User: The target is a YCII-related domain-containing protein from the FCB group.

Target sequence: MPYRCMLRISFGEVGRSLTADEFATNGEKFKGLMQDWKKAGIRLIGTFGNSAHPGGYAHELLLEVNNYDDVGLIDRGLMREIKFESHQVDFGTAREWAEQGWDDA

Starting binder: SDDDDDDDDVLKLRQEKSLAKFKKLYDRFKLKKKLRKDDDDDDEDDEKEMKEIFRVYFEYLSDIALDVLQN

Structure prediction before any mutation:
Amino acid sequence: MPYRCMLRISFGEVGRSLTADEFATNGEKFKGLMQDWKKAGIRLIGTFGNSAHPGGYAHELLLEVNNYDDVGLIDRGLMREIKFESHQVDFGTAREWAEQGWDDA
Amino acid sequence: SDDDDDDDDVLKLRQEKSLAKFKKLYDRFKLKKKLRKDDDDDDEDDEKEMKEIFRVYFEYLSDIALDVLQN
Repeated sequence: MPYRCMLRISFGEVGRSLTADEFATNGEKFKGLMQDWKKAGIRLIGTFGNSAHPGGYAHELLLEVNNYDDVGLIDRGLMREIKFESHQVDFGTAREWAEQGWDDA
Repeated sequence: SDDDDDDDDVLKLRQEKSLAKFKKLYDRFKLKKKLRKDDDDDDEDDEKEMKEIFRVYFEYLSDIALDVLQN
């Protein structure tokens, strides 16, 4: 059963403390993580920039995942390898809840 | 199989250009901010400039994502 996951990456105060070389290293680590995601069957739906993010600028990826274990894979990889702030959202589950609530009104 | 060398070279060159642009802008911004020694309040101009700089970095990350996850 495919699910949708929104990954949001922002730099916050931690990102502002990094050097340009550290950002380059994080980019290479990010590439390695994405190769792991590809092997797990995770697919990219789209990428977005979010200039209204409270931490400054955020990079958002809309991903298609096979199960909730894939969400854990993404989150743990980022927390282990990357000095970014990251967030995750599951759209499928959130939509089902909203329909149950709104239709009763 | 990876058939088209031009596609790989173009994507890698684009990634390299975006990263180099980010490094130039980021290092220049960090030097400018250090020379001003104004670090108590976030300047709205500094915040806007940092957003533009990180937009370039995230173009780099987006190019990586397209390269890896869509192929």

Expert: All structures and binding effects here are computed rather than measured, and may be mistaken.

User: What does K51R/Y57W do to binding?

Expert: It leaves predicted binding about unchanged. In the binder's second helix, W57 keeps tyrosine's packing on target F11 and F23, trading backbone hydrogen bonds for one to target E85. R51 moves its backbone bond from target S51 to G56. These exchanges may balance out. The start remains the working design.

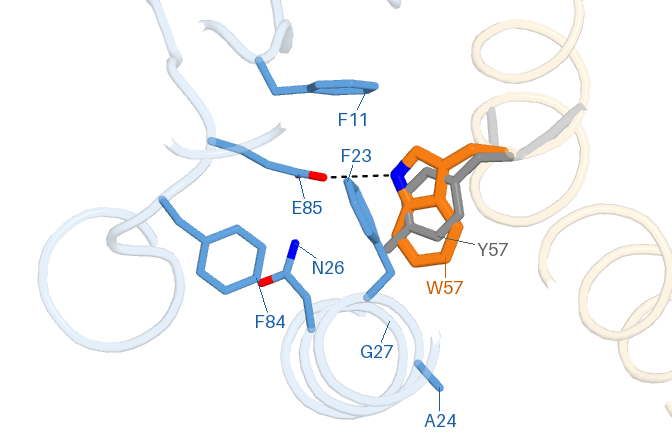
Binder Y57W near target F11, F23 and E85, with the old side chain gray, the new one orange and target residues blue. The close-ups each come from a single predicted structure, whose polar contacts are dashed; some don't hold up in repeat predictions, and the text doesn't count them.

User: Does Y26L/Y57M gain or lose affinity against the working design?

Expert: It loses a great deal of predicted affinity. In the first helix, Y26 hydrogen-bonds to the target backbone at G15, R16 and L18 and packs along L18 to F23; leucine reaches only T19. M57 still meets target F11 and F23, but without hydrogen bonds. Losing both tyrosines' rings and hydroxyls is the likely cost.

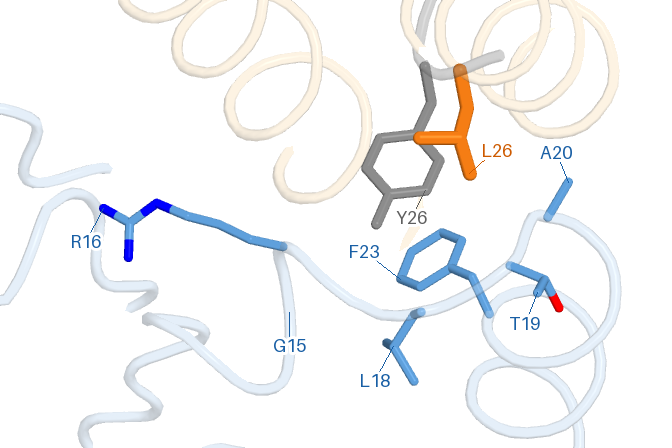
Binder Y26L beside target G15, R16, L18 and T19.

User: Claim: K51I/R55K/Y57F/Y60N binds about as well as the working design. True or false?

Expert: False; it is predicted to bind worse. F57 keeps a ring against target F11 and F23 but loses F84 and the backbone bonds. I51 cannot hydrogen-bond to target S51, N60 leaves target G27, and K55 still packs on target Y57. The missing polar contacts may matter together.

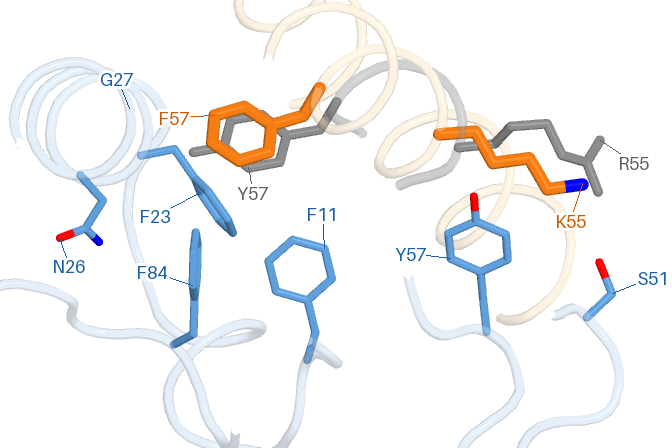
Binder Y57F and R55K with target F11, F23 and Y57.

User: How does Q15E/F22L affect binding?

Expert: It sharply impairs predicted binding. Position 15 only grazes target K31 either way, and L22 touches target F23 as phenylalanine does, so these contacts explain little. Binder Y26 and K30 lose bonds to the target's R16 backbone, suggesting that the first helix sits less well.

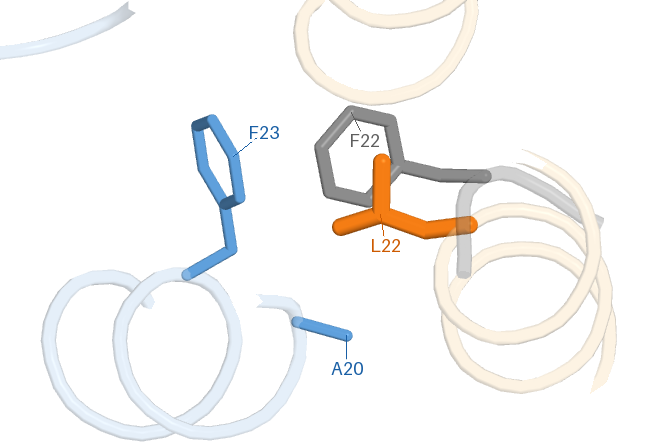
Binder F22L next to target A20 and F23.

User: Is affinity gained or lost with Y57L/F58M/Y60Q/A65Y?

Expert: Predicted affinity falls steeply, and no reliable placement emerges. The second helix gives up rings that meet target F11, F23, G27 and H59, while a bulky tyrosine replaces the alanine against target M34. Lost packing or crowding could be responsible.

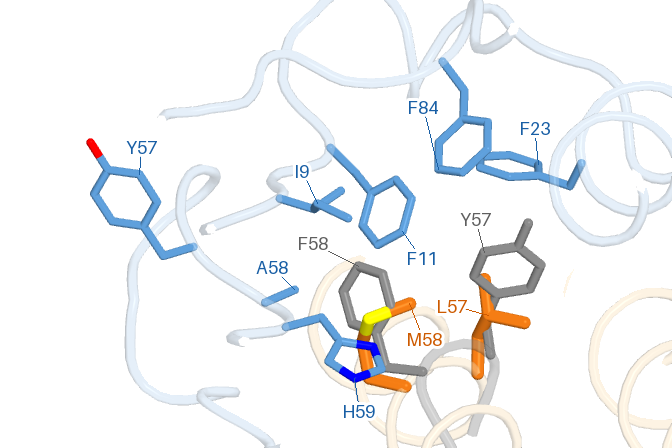
Binder F58M and Y57L among target I9, F11, F23 and H59.

User: True or false: L19I/Y57E and the working design bind about equally.

Expert: False; modelled binding is weaker, and the binder shifts. I19 extends leucine's contact with target A24 to A20 and F23. E57 leaves target F23 and F84, forming a salt bridge with R16 and a hydrogen bond with H59. A carboxylate probably substitutes poorly for a ring in this aromatic patch.

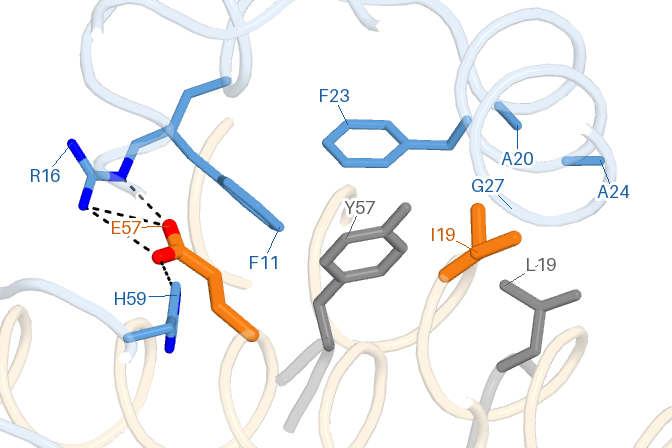
Binder Y57E and L19I with target F11, R16, F23 and A24.

User: Explain the effect of D27E/V68D.

Expert: Predicted binding is essentially unchanged. The longer E27 packs against target A20, which aspartate hardly reaches. Near the binder's C-terminus, D68 gives up valine's contacts with target M34 and K38 but hydrogen-bonds to Q35, so this edge seems to tolerate polarity.

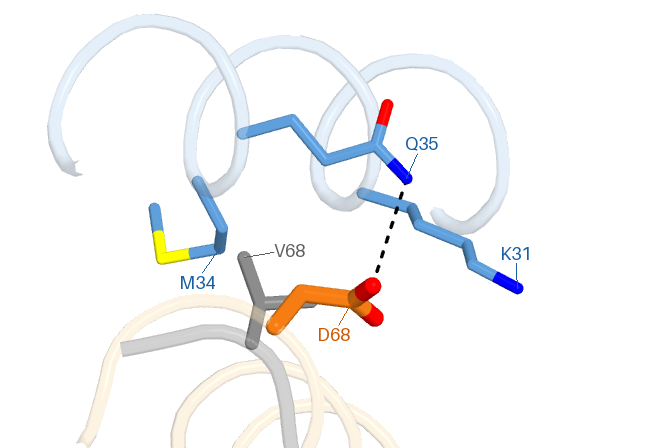
Binder V68D beside target K31, M34 and Q35.

User: Does L19Q/F22H raise or lower affinity?

Expert: It lowers predicted affinity. Q19 largely loses leucine's packing on target A24, while H22 still meets target F23. Both mutations put polar groups against nonpolar side chains, which plausibly weakens the first helix's hold.

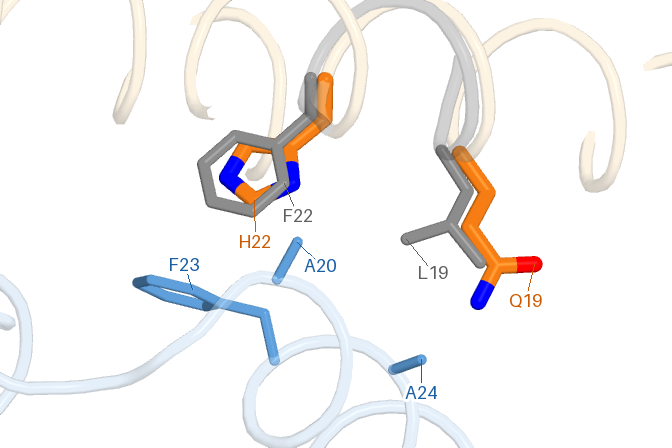
Binder F22H and L19Q facing target A20, F23 and A24.

User: Claim: F22Y/F58I/A65L/L69M matches the working design. True or false?

Expert: False; it is predicted to bind far worse, with no dependable pose. The original residues pack on target F23, the strand residues I9 and H59, and the stretch from M34 to L44. The replacements are largely hydrophobic too, so shape may be at fault, though no single mutation can be blamed.

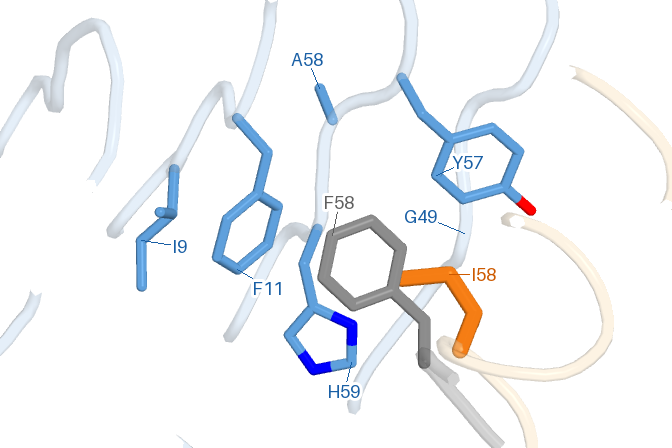
Binder F58I near target I9, F11, Y57 and H59.

User: What happens to binding with L19I/K23R/F54P/Y57K?

Expert: Predicted binding drops drastically, leaving the pose uncertain. I19 and R23 are conservative changes facing target A24 and D21. However, P54 and K57 remove rings from target F11 and F23. Proline may also disrupt the second helix, and lysine brings charge to a nonpolar surface.

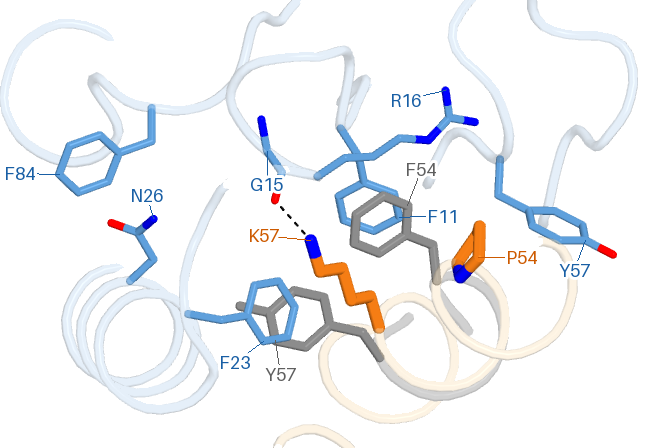
Binder Y57K and F54P with target F11, F23 and F84.

User: Does D27I/R55K gain or lose affinity?

Expert: Neither, by prediction. I27 adds packing on target A20, and K55 lies against target Y57 as arginine does, both having long, positively charged side chains. The start is still the working design.

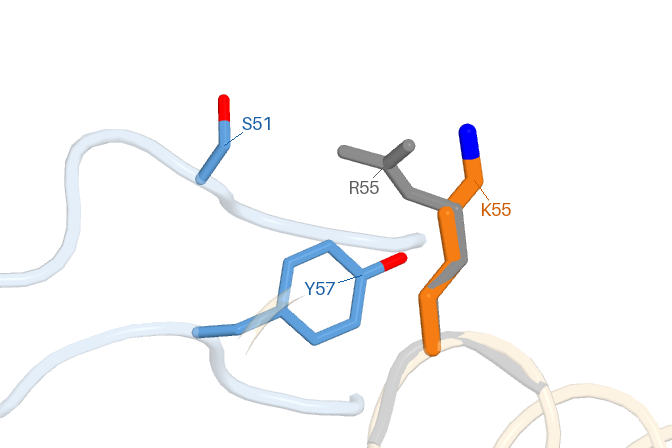
Binder R55K beside target S51 and Y57.

User: True or false: D27R/F54Y/F58G/L69Y binds about like the working design.

Expert: False; it is predicted to bind better and becomes the working design. R27 packs on target A20 and forms a salt bridge with D21. Y54 keeps phenylalanine's packing on target F11 and F23 and adds backbone bonds to G12 and R16. Y69 retains leucine's contact with target L44 and bonds to the K38 and I42 backbone. G58 surrenders most of its predecessor's packing, but binder L61 now reaches target F11 and H59, perhaps compensating. No mutation earns the credit alone.

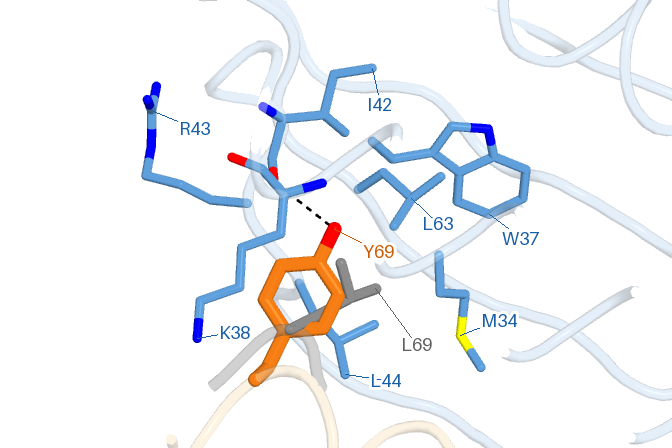
Binder L69Y with target M34, K38, I42 and L44.

User: What does R27Q/Y69N do to binding?

Expert: It makes little predicted difference, so the working design stays. Q27 keeps target A20 but loses the D21 salt bridge. N69 keeps target K38 and L44 while releasing M34, I42 and R43. This suggests the previous gain owes more to positions 54 and 58.

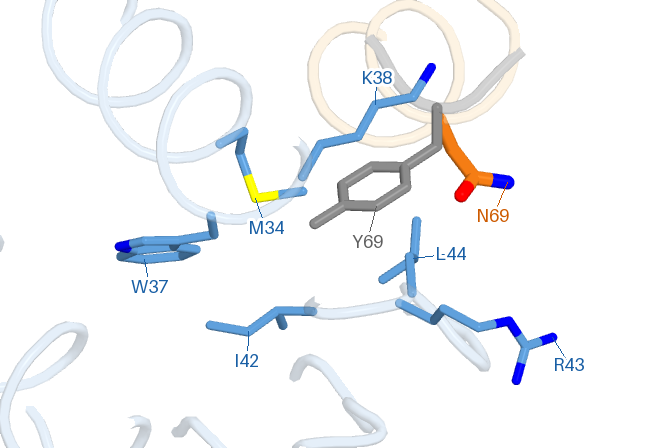
Binder Y69N near target K38, I42 and L44.

User: Does M50Y/Y69V lose or gain affinity?

Expert: It gains predicted affinity and becomes the working design. Y50 packs against target R16, which methionine only brushes; aromatic rings pair well with arginine's flat, charged end. V69 keeps only target L44 from tyrosine's contacts. Y50 is the likelier contributor, although it is never tested alone.

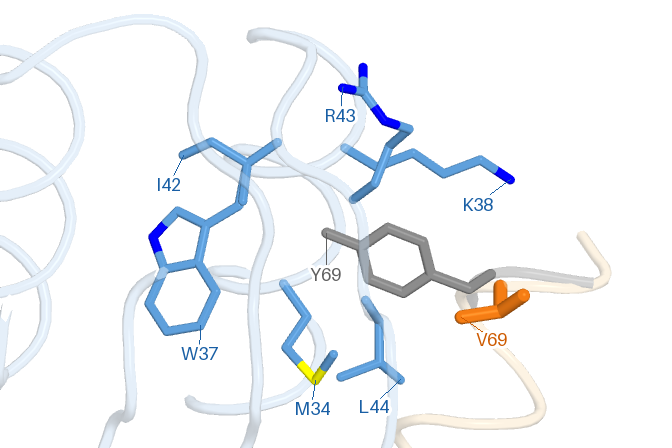
Binder Y69V beside target M34, K38 and L44.

User: Claim: F22R/K51L/Y57H/L61D and the working design bind about equally. True or false?

Expert: False; predicted binding is much weaker, without a trustworthy pose. R22 and D61 put charges where hydrophobic residues meet target F23 and F30. H57 offers the aromatic patch a smaller, more polar ring, and L51 lacks lysine's hydrogen-bonding group for target S51. Polarity at the nonpolar core probably hurts.

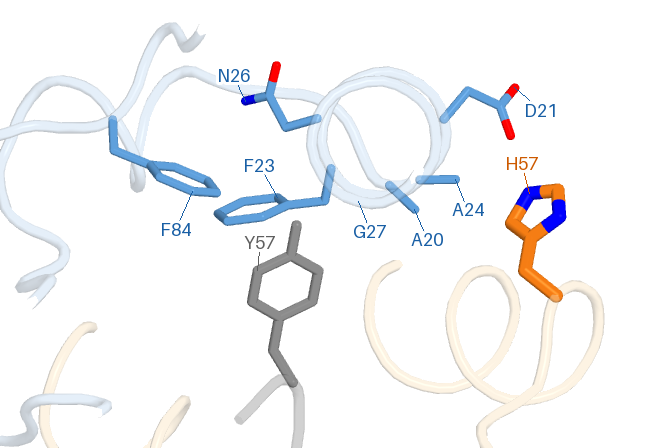
Binder Y57H, overlaid on the earlier design's pose, near target F23, G27 and F84.

User: How does Y26R/K51I/L61V/A65E change binding?

Expert: It severely impairs predicted binding, and no convincing placement is found. R26 removes the tyrosine bonded to the target's G15 and L18 backbone, and I51 drops lysine's amine beside target S51. V61 shortens the side chain reaching target F30 and H59, while E65 sets a charge beside target M34. Any of these could contribute.

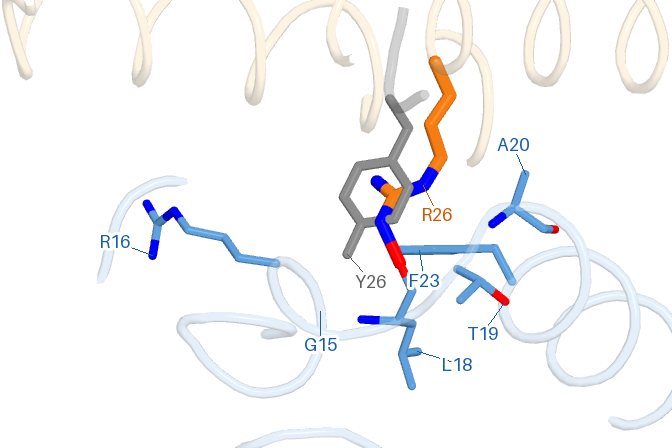
Binder Y26R with target G15, R16, L18 and F23.

User: Which design comes out best overall?

Expert: The working design from round 14, carrying D27R/M50Y/F54Y/F58G/L69V. It is predicted to bind better than the start, with a confidently modelled interface.

Final binder: SDDDDDDDDVLKLRQEKSLAKFKKLYRRFKLKKKLRKDDDDDDEDDEKEYKEIYRVYGEYLSDIALDVVQN

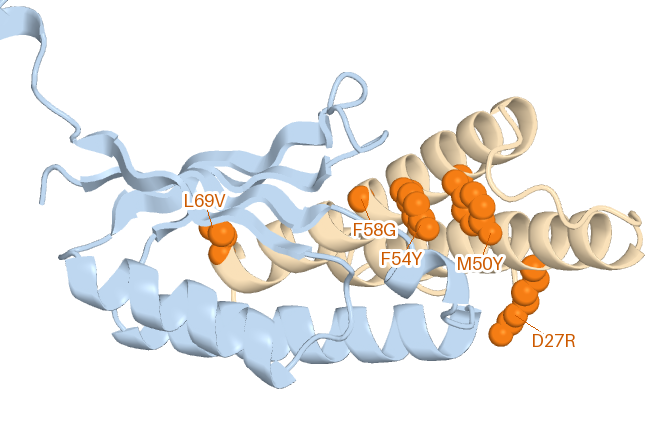
The whole final complex, with the target pale blue, the binder pale orange and side chains differing from the start as orange spheres.

User: What does this target want from a binder?

Expert: The predictions favor aromatic and hydrophobic side chains around target F11 and F23, with hydrogen bonds to the nearby backbone. Binder Y26, Y54 and Y57 supply both, and tryptophan also seems acceptable at 57. The best design backs them with L19 and F22 in the first helix, and Y50 against target R16, L61 against F30 and a small A65 against M34 in the second. Binder positions 27, 55, 68 and 69 appear more forgiving, and 58 can be glycine alongside Y54.

The predictions argue against removing the rings at 22, 26 or 57, placing proline at 54, or putting charge or bulk at 65 and charge at 61. Since every round combines mutations, these preferences for individual positions remain inferences.